Researcher: The target is a DUF2188 domain-containing protein from Bacillaceae, with this sequence: MYVIARKINGKTEILKDTTSPSSKIFSDRSNAETFAKKLNVHTHSSKEWHVMETSSKQLKSIRS

The starting binder is a nanobody of 122 residues: EVQVVESGGGLVQPGGSLRLSCAASGFTSTMFILLIGWYRQAPGNQHERVAIIILGFPGEYPDSVKGRFTISRDNAKNTGYLQMNSLKSEDTAVYYCATLVLISPTDADPYWGQGTQVTVSS

Predicted structure:
């Protein structure tokens, strides 16, 4: 599974789902990469979003 | 079809305030605005990003406007706002609203308005 993440002031931020505080999850890396690219049109280079592979265990530890 | 329209521009004195609106329309029931951004361009300058807000995160600003401008959104109305306080002559520009709209769970499309003029002059 994949999420879209970035580091801001030393903290990892995970892109949220549109209807809940849960993380937005992608099953396909190519779709996640395309989505991150669209976000990054509006993002300064120091705050860019990137695709991060994760597991169900890691998603629970992030605390939705 | 999705359309984005800015409003609220005008002439204001230095130190004054304006509130810009960015109204989006033409949404299906599955569409949702992920990101709203405000950009500006003055004659002879390149465009500058002055605010963005991603759903679920605080607004983000460059140092040139931080503390003076505040971006917000009303998701029920598909509308974004830019509150501009303590305006200066260097804030004079055409202001553009940009959106990134989810068209499916994994896909989003950009939409831009035509711009609204802000003039700060004594």
């Amino acid at each position: 599974m994949y999420v879209i993440a970035r580091k801001i002031n030393g903290k990892t931020e995970i892109l949220k789902d549109t209807t809940s505080p849960s993380s937005k999850i992608f099953s396909d890396r190519s779709n996640a990469e395309t989505f991150a690219k669209k976000l990054n049109v509006h993002t300064h280079s120091s705050k860019e979003w990137h695709v991060m592979e994760t597991s169900s265990k890691q998603l629970k530890s992030i605390r939705s | 079809e999705v359309q984005v329209v800015e409003s609220g521009g005008g002439l204001v004195q230095p130190g004054g305030s304006l509130r810009l609106s960015c109204a989006a329309s033409g949404f299906t029931s599955t569409m949702f605005i992920l990101l709203i951004g405000w950009y500006r361009q003055a004659p002879g300058n390149q465009h500058e990003r002055v605010a963005i807000i991603i759903l679920g995160f605080p607004g983000e600003y460059p140092d040139s406007v931080k503390g003076r401008f505040t971006i917000s959104r009303d998701n029920a109305k598909n509308t974004g706002y830019l509150q501009m306080n303590s305006l200066k002559s260097e804030d004079t520009a055409v202001y553009y609203c940009a959106t990134l709209v989810l068209i499916s769970p994994t896909d989003a499309d950009p939409y831009w308005g035509q711009g609204t003029q802000v003039t700060v002059s004594s």

Where do the two meet?

Modeller: The structures and binding outcomes here are all predictions, unsupported by any experiment. Numbering is sequential along each chain and follows no antibody scheme.

Much of the site is a helical stretch of the target carrying F35, K38, L39 and H42. The binder's CDR1 and CDR3 loops cover F35 and L39, CDR3 engages K38, and binder L35, Y39, R49 and I52 gather around H42. CDR2 reaches target R6, E13, L15, K16 and W49. Target loop residues T18, K24 and F26 complete the site.

Researcher: Would L102P with A108P, both in CDR3, be a gain or a loss for binding?

Modeller: A predicted loss. In the starting design, binder L102 rests against target T18 and F35, while A108 touches F35 and hydrogen-bonds to target K38 through its backbone. The candidate cannot be placed reliably. Proline restricts the backbone and removes its amide hydrogen, so it may distort the loop, but neither replacement can be singled out.

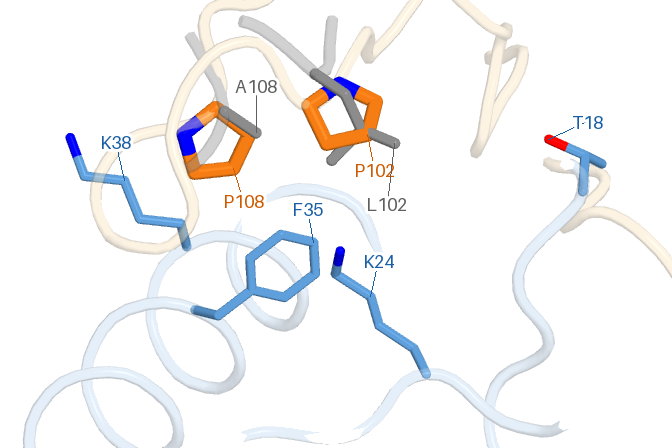
L102P and A108P near target T18, K24, F35 and K38, with old side chains gray, new ones orange and target residues blue. Here and below, any dashes link polar atoms that lie close in one sampled model; the description keeps to bonds found in a majority of the models.

Researcher: Does binding survive L35Q in CDR1 and F57A in CDR2 intact?

Modeller: No, it is predicted to weaken greatly, with no dependable bound arrangement. Binder L35 normally leans on target H42, and F57 spreads over target E13, L15 and W49. Glutamine adds polarity and alanine removes the ring, so lost nonpolar packing at either patch could be responsible.

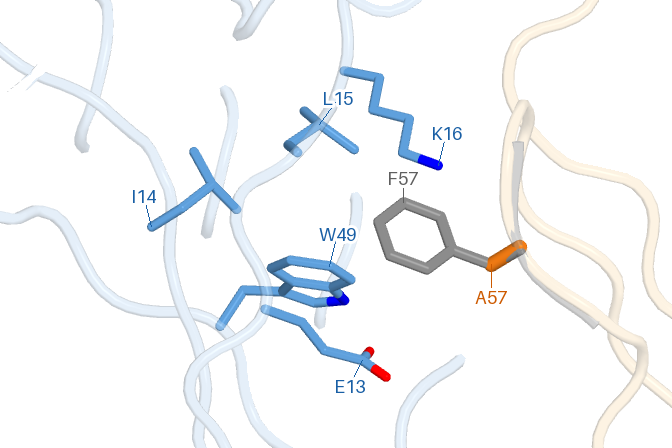
F57A, laid onto the earlier design's pose, beside target E13, L15 and W49.

Researcher: Is the candidate with L35H and D107I worth pursuing for binding?

Modeller: No, its modelled binding is far worse, and its position is uncertain. Histidine puts a polar ring where leucine meets target H42. In CDR3, isoleucine cannot supply the charge for the salt bridge from D107 to target K38. Either could matter.

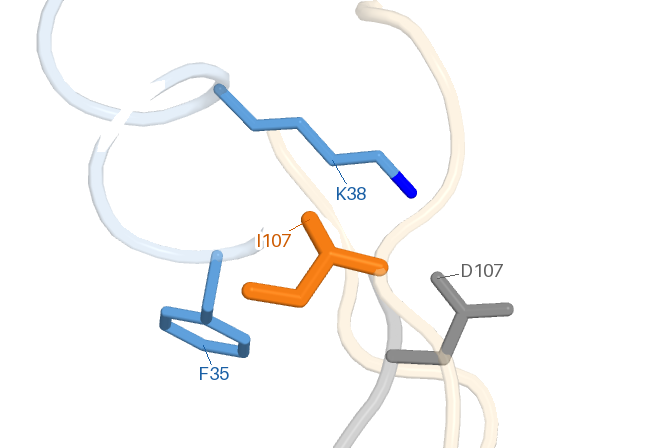
D107I, superimposed on the earlier design's pose, near target F35 and K38.

Researcher: Would L55D with D107M be a gain or a loss?

Modeller: A large computed loss, without a convincing complex. L55 in CDR2 lies against target T18, and aspartate would bring a negative charge near target D17. Methionine gives up the charge that pairs with target K38. Both are plausible costs, but their shares are unknown.

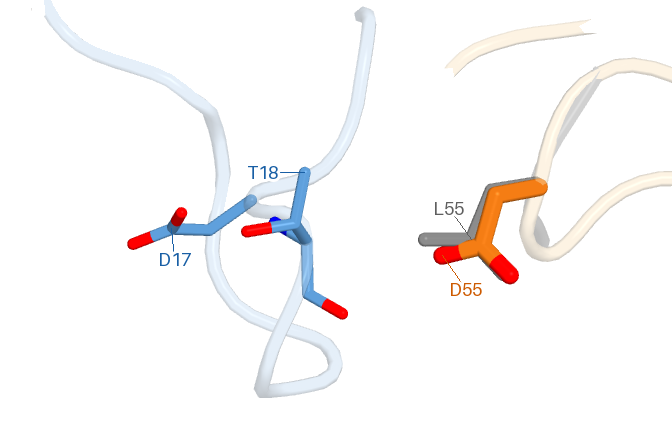
L55D, laid onto the earlier design's pose, beside target D17 and T18.

Researcher: Does binding hold up under L100V alone?

Modeller: No, predicted binding is much weaker, with no reliable placement. L100 in CDR3 sits against K38 and L39 on the target helix. Valine is also hydrophobic, but it is shorter and branches nearer the backbone, which suggests that this position depends on leucine's reach and shape.

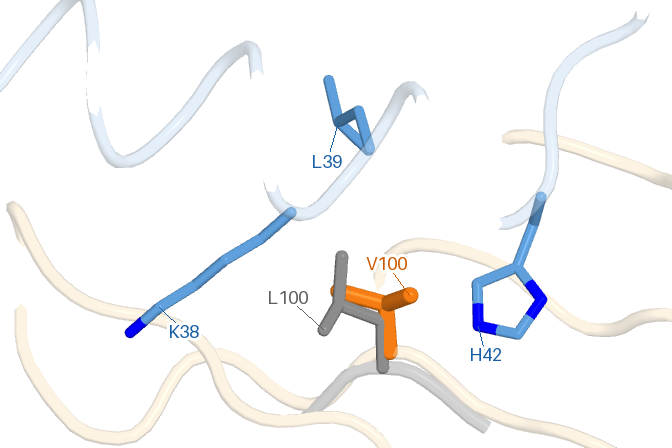
L100V next to target K38, L39 and H42.

Researcher: Is L102V worth pursuing?

Modeller: Not for binding, which is predicted to stay about the same. Valine keeps target F35 but lets go of T18. Meanwhile binder L34 trades target L39 for L15, which binder F57 stops touching. Shortening appears easier to accommodate here than at position 100.

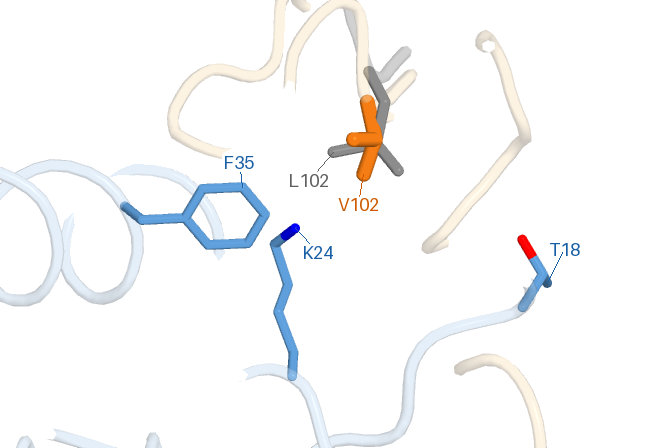
L102V among target T18, K24 and F35.

Researcher: Would S29A with L102P help or hurt binding?

Modeller: Neither, by the prediction. Position 29 in CDR1 makes no lasting contact as either residue, and P102 still meets target T18 and F35. Binder P105 and T106 lose target K24 and F26, while binder D109 gains a salt bridge to target K38 and binder L34 shifts from target L39 to L15 and T18. Since proline is tolerated here, the earlier double-proline loss probably involves A108P, alone or in combination.

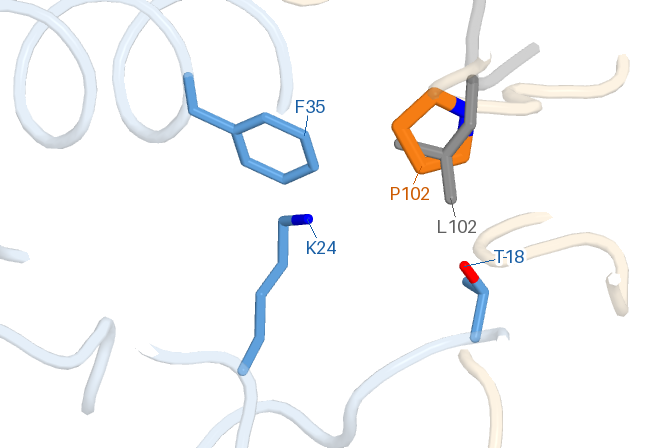
L102P beside target T18, K24 and F35.

Researcher: Does binding survive F57M intact?

Modeller: Yes, modelled binding is essentially unchanged. Methionine keeps target W49 while giving up the ring's contacts with E13 and L15, and binder F32 loses target T18. A flexible hydrophobic side chain that reaches W49 may be enough.

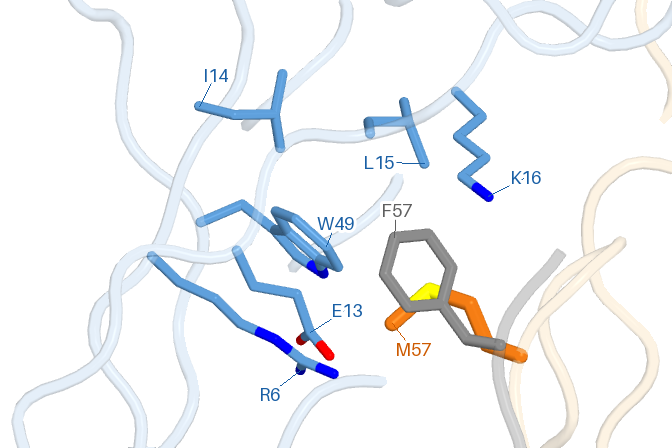
F57M facing target E13, L15 and W49.

Researcher: Is L35S with A108P worth pursuing?

Modeller: No, it is expected to bind far worse, and no trustworthy complex emerges. Serine offers target H42 much less surface than leucine, and proline may disturb the backbone hydrogen bond to target K38. Their effects cannot be separated. The starting design remains the running best.

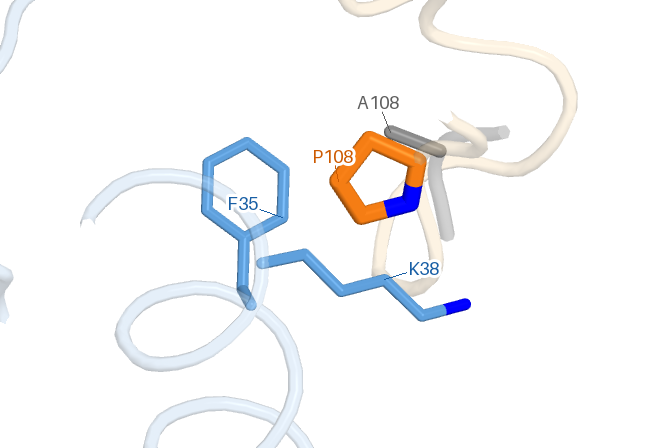
A108P near target F35 and K38.

Researcher: Would T106W in CDR3 be a gain or a loss?

Modeller: A predicted gain, and this candidate becomes the running best. Both residues lie against target F26, but tryptophan offers that aromatic ring a broader surface, which may explain the improvement. Elsewhere, binder I52 picks up target T43.

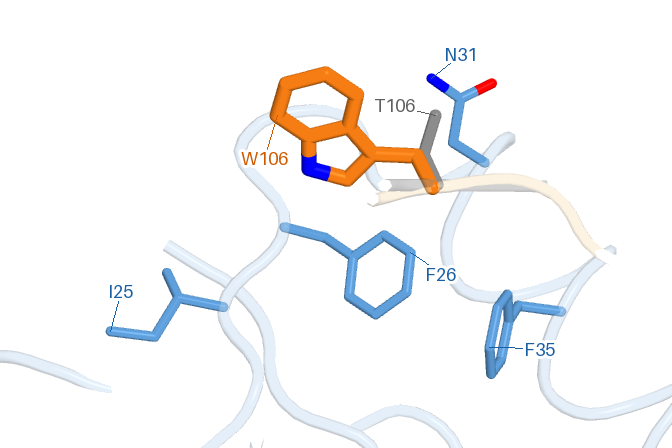
T106W beside target I25, F26, N31 and F35.

Researcher: With W106 in place, does binding withstand L100F?

Modeller: No, it weakens in the prediction. Phenylalanine keeps target K38 and L39 and adds F35 and H42, while binder D109 gains a salt bridge to K38. However, binder F32, L34 and Y39 lose their packing against target T19, L39 and H42, respectively. The ring may crowd its neighbours. With valine also unfavorable, leucine looks like the closest fit of the three.

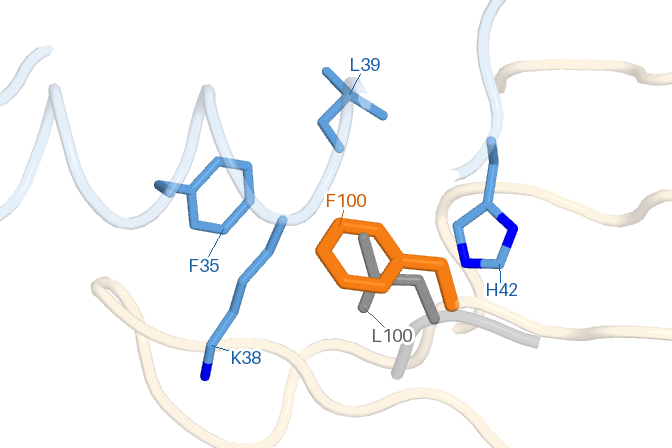
L100F against target F35, K38, L39 and H42.

Researcher: Is F32R with L55H worth pursuing?

Modeller: Yes, it is predicted to bind better, and both replacements join the running best. In CDR1, arginine touches target T18 and T19, as phenylalanine does in the W106 design. Histidine keeps leucine's contact with target T18 and adds a hydrogen bond to the backbone of target D17. Polar side chains plausibly suit this polar loop, though neither replacement earns the credit alone.

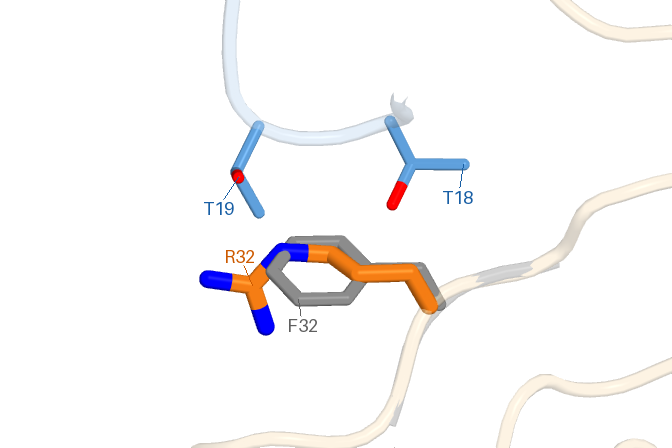
F32R next to target T18 and T19.

Researcher: Would going back to threonine with W106T be a gain or a loss?

Modeller: Neither one, as computed. Both side chains meet target F26. Tryptophan's earlier advantage does not show with R32 and H55 present, and the contacts do not explain why. The running best keeps W106.

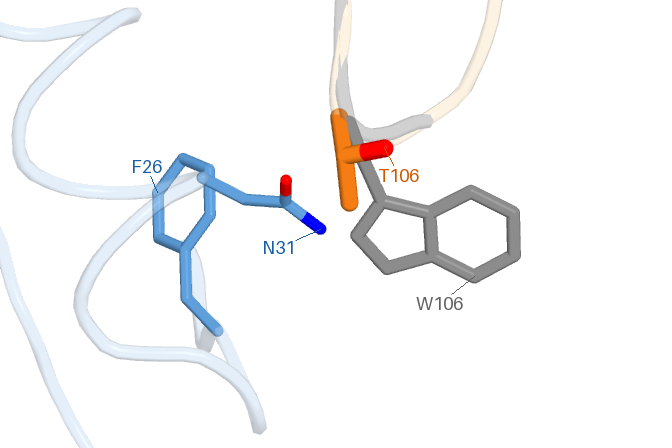
W106T near target F26 and N31.

Researcher: Does binding come through G56Q and W106I intact?

Modeller: No, it is expected to weaken. G56 in CDR2 uses its backbone to hydrogen-bond to target K16. Glutamine bonds to the backbone of target I14 and K16 and rests on L15 and K16, while isoleucine retains target F26. Yet binder I52, F57 and A108 lose target T43, K16 and F35, respectively. Those losses may outweigh the additions, and either replacement could be responsible.

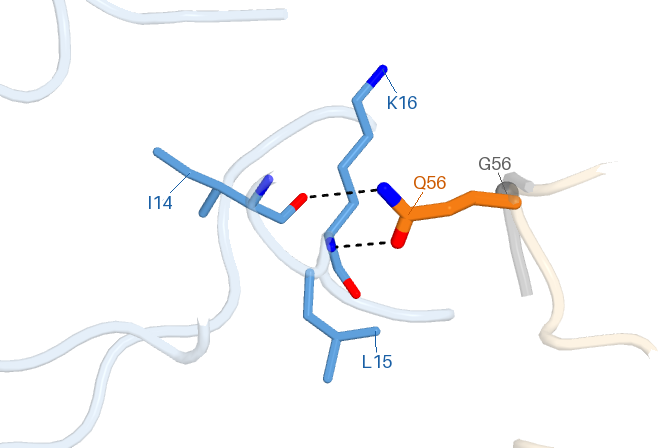
G56Q alongside target I14, L15 and K16.

Researcher: Is G56R alone worth pursuing?

Modeller: No, its predicted binding is far worse. The hydrogen bond to target K16 disappears, and arginine finds no stable partner. Binder R49 gains target H44, but R32 loses target T18, H55 its bond to target D17, and F57 its contact with K16. Glycine probably lets this loop approach closely, whereas arginine brings bulk and a positive charge near a lysine.

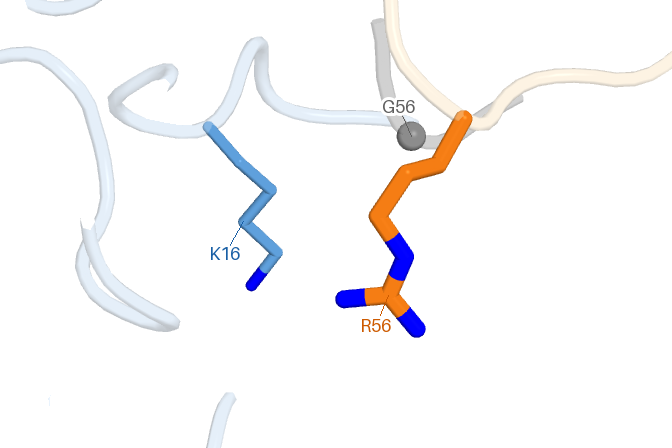
G56R near target K16.

Researcher: Would A108K with D109I be a gain or a loss?

Modeller: A large predicted loss, leaving the bound arrangement unresolved. Lysine puts a long, positive side chain where alanine fits against target F35 and K38. Binder D109 only grazes K38, but isoleucine removes a nearby negative charge. Crowding and poorer charge matching are both possible causes.

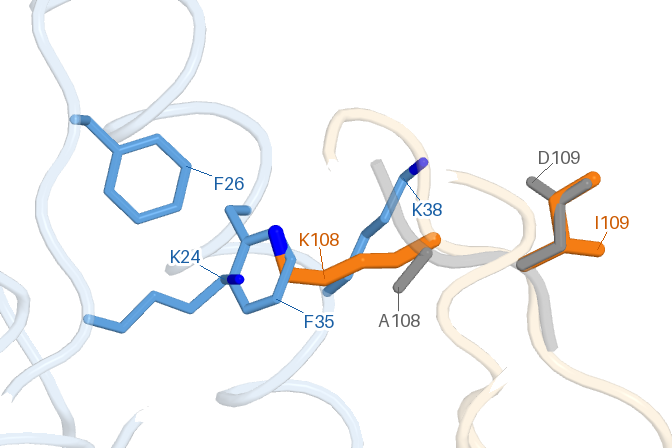
A108K and D109I, overlaid on the earlier design's pose, near target K24, F26, F35 and K38.

Researcher: Does binding survive L34I with P110D intact?

Modeller: Yes, and it is predicted to improve, so both enter the running best. In CDR1, isoleucine keeps target F35 but drops L39, and binder L102 loses target T18. In CDR3, proline has no lasting contact, whereas aspartate touches target H42 and hydrogen-bonds to it. That bond is an appealing explanation, although the two replacements arrive together.

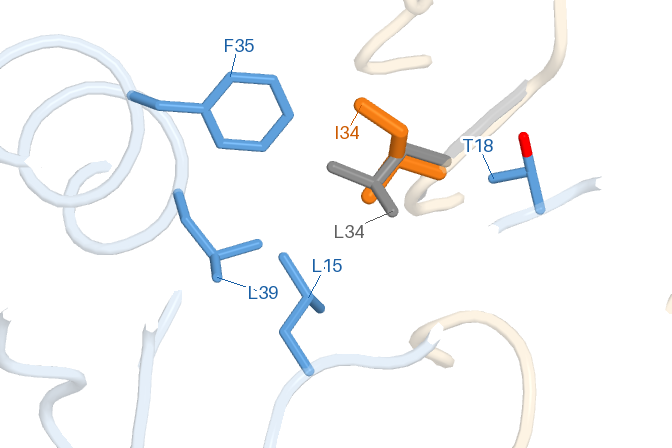
L34I among target L15, T18, F35 and L39.

Researcher: Is L102V worth pursuing in this new setting?

Modeller: Not for binding, which is modelled as about equal. Valine meets target F35 just as leucine does. Binder I34 adds target L15 and T18, and H55 adds target K16, without evident benefit. The running best retains L102.

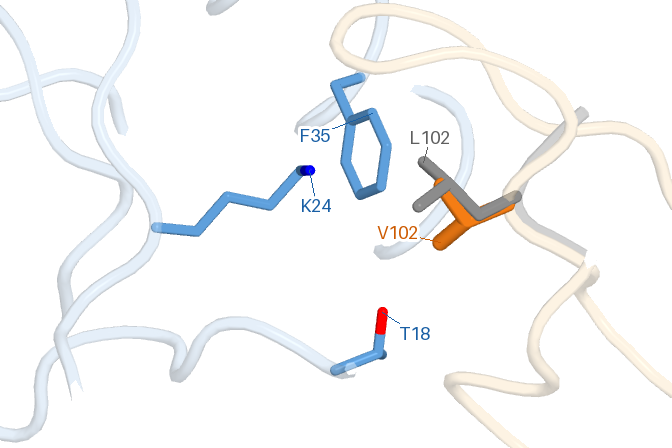
L102V beside target T18, K24 and F35.

Researcher: Would L102P with D110P be a gain or a loss?

Modeller: A computed loss. P102 leaves target F35 and only brushes T18, P110 gives up the hydrogen bond and packing with target H42, and binder R32 loses target T19. This fits a useful role for D110, but proline at 102 may also cost more in this setting.

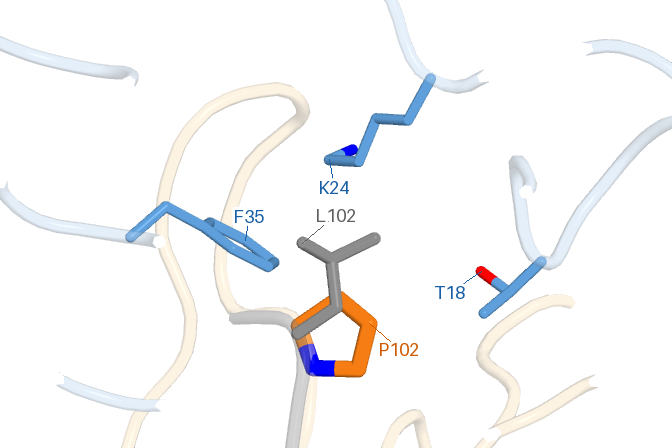
L102P near target T18, K24 and F35.

Researcher: Which candidate is best overall?

Modeller: The one carrying F32R, L34I, L55H, T106W and P110D: EVQVVESGGGLVQPGGSLRLSCAASGFTSTMRIILIGWYRQAPGNQHERVAIIIHGFPGEYPDSVKGRFTISRDNAKNTGYLQMNSLKSEDTAVYYCATLVLISPWDADDYWGQGTQVTVSS

It is predicted to bind far better than the starting design, with moderate confidence in its interface.

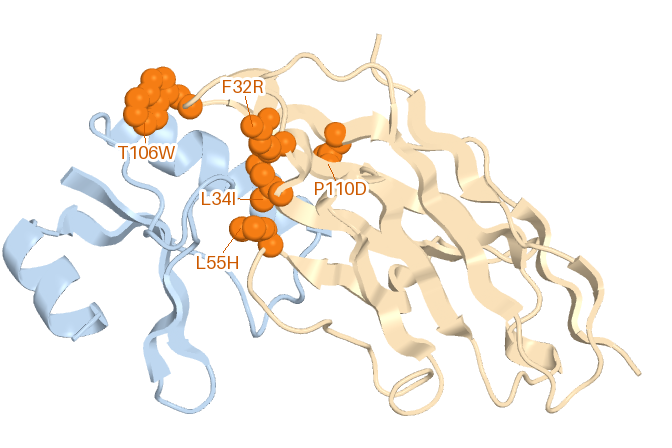
The whole final complex, with the target pale blue, the binder pale orange and the side chains that differ from the start as orange spheres.

Researcher: What does this target want from a binder?

Modeller: The predictions favor well-fitted hydrophobic side chains on the target helix, with polar partners around them. Binder L100 against target K38 and L39 is the clearest case, while I34, L102 and A108 cover target F35. The acidic binder residues D107 and D109 pair with target K38. Target H42 receives packing from binder L35 and I52 and hydrogen bonds from Y39, R49 and D110.

Away from the helix, they favor glycine at binder position 56, phenylalanine or methionine at 57 against target W49, and the polar pair R32 and H55 along target D17 to T19. Binder E60 pairs with target R6. Tryptophan at 106 covers target F26, although its advantage depends on the setting, and position 102 accepts valine.

They disfavor valine or phenylalanine at 100 and arginine at 56. Polar residues at binder 35, aspartate at 55, alanine at 57, loss of the charge at 107, and proline or lysine at 108 also warrant caution, though that evidence comes only from paired replacements.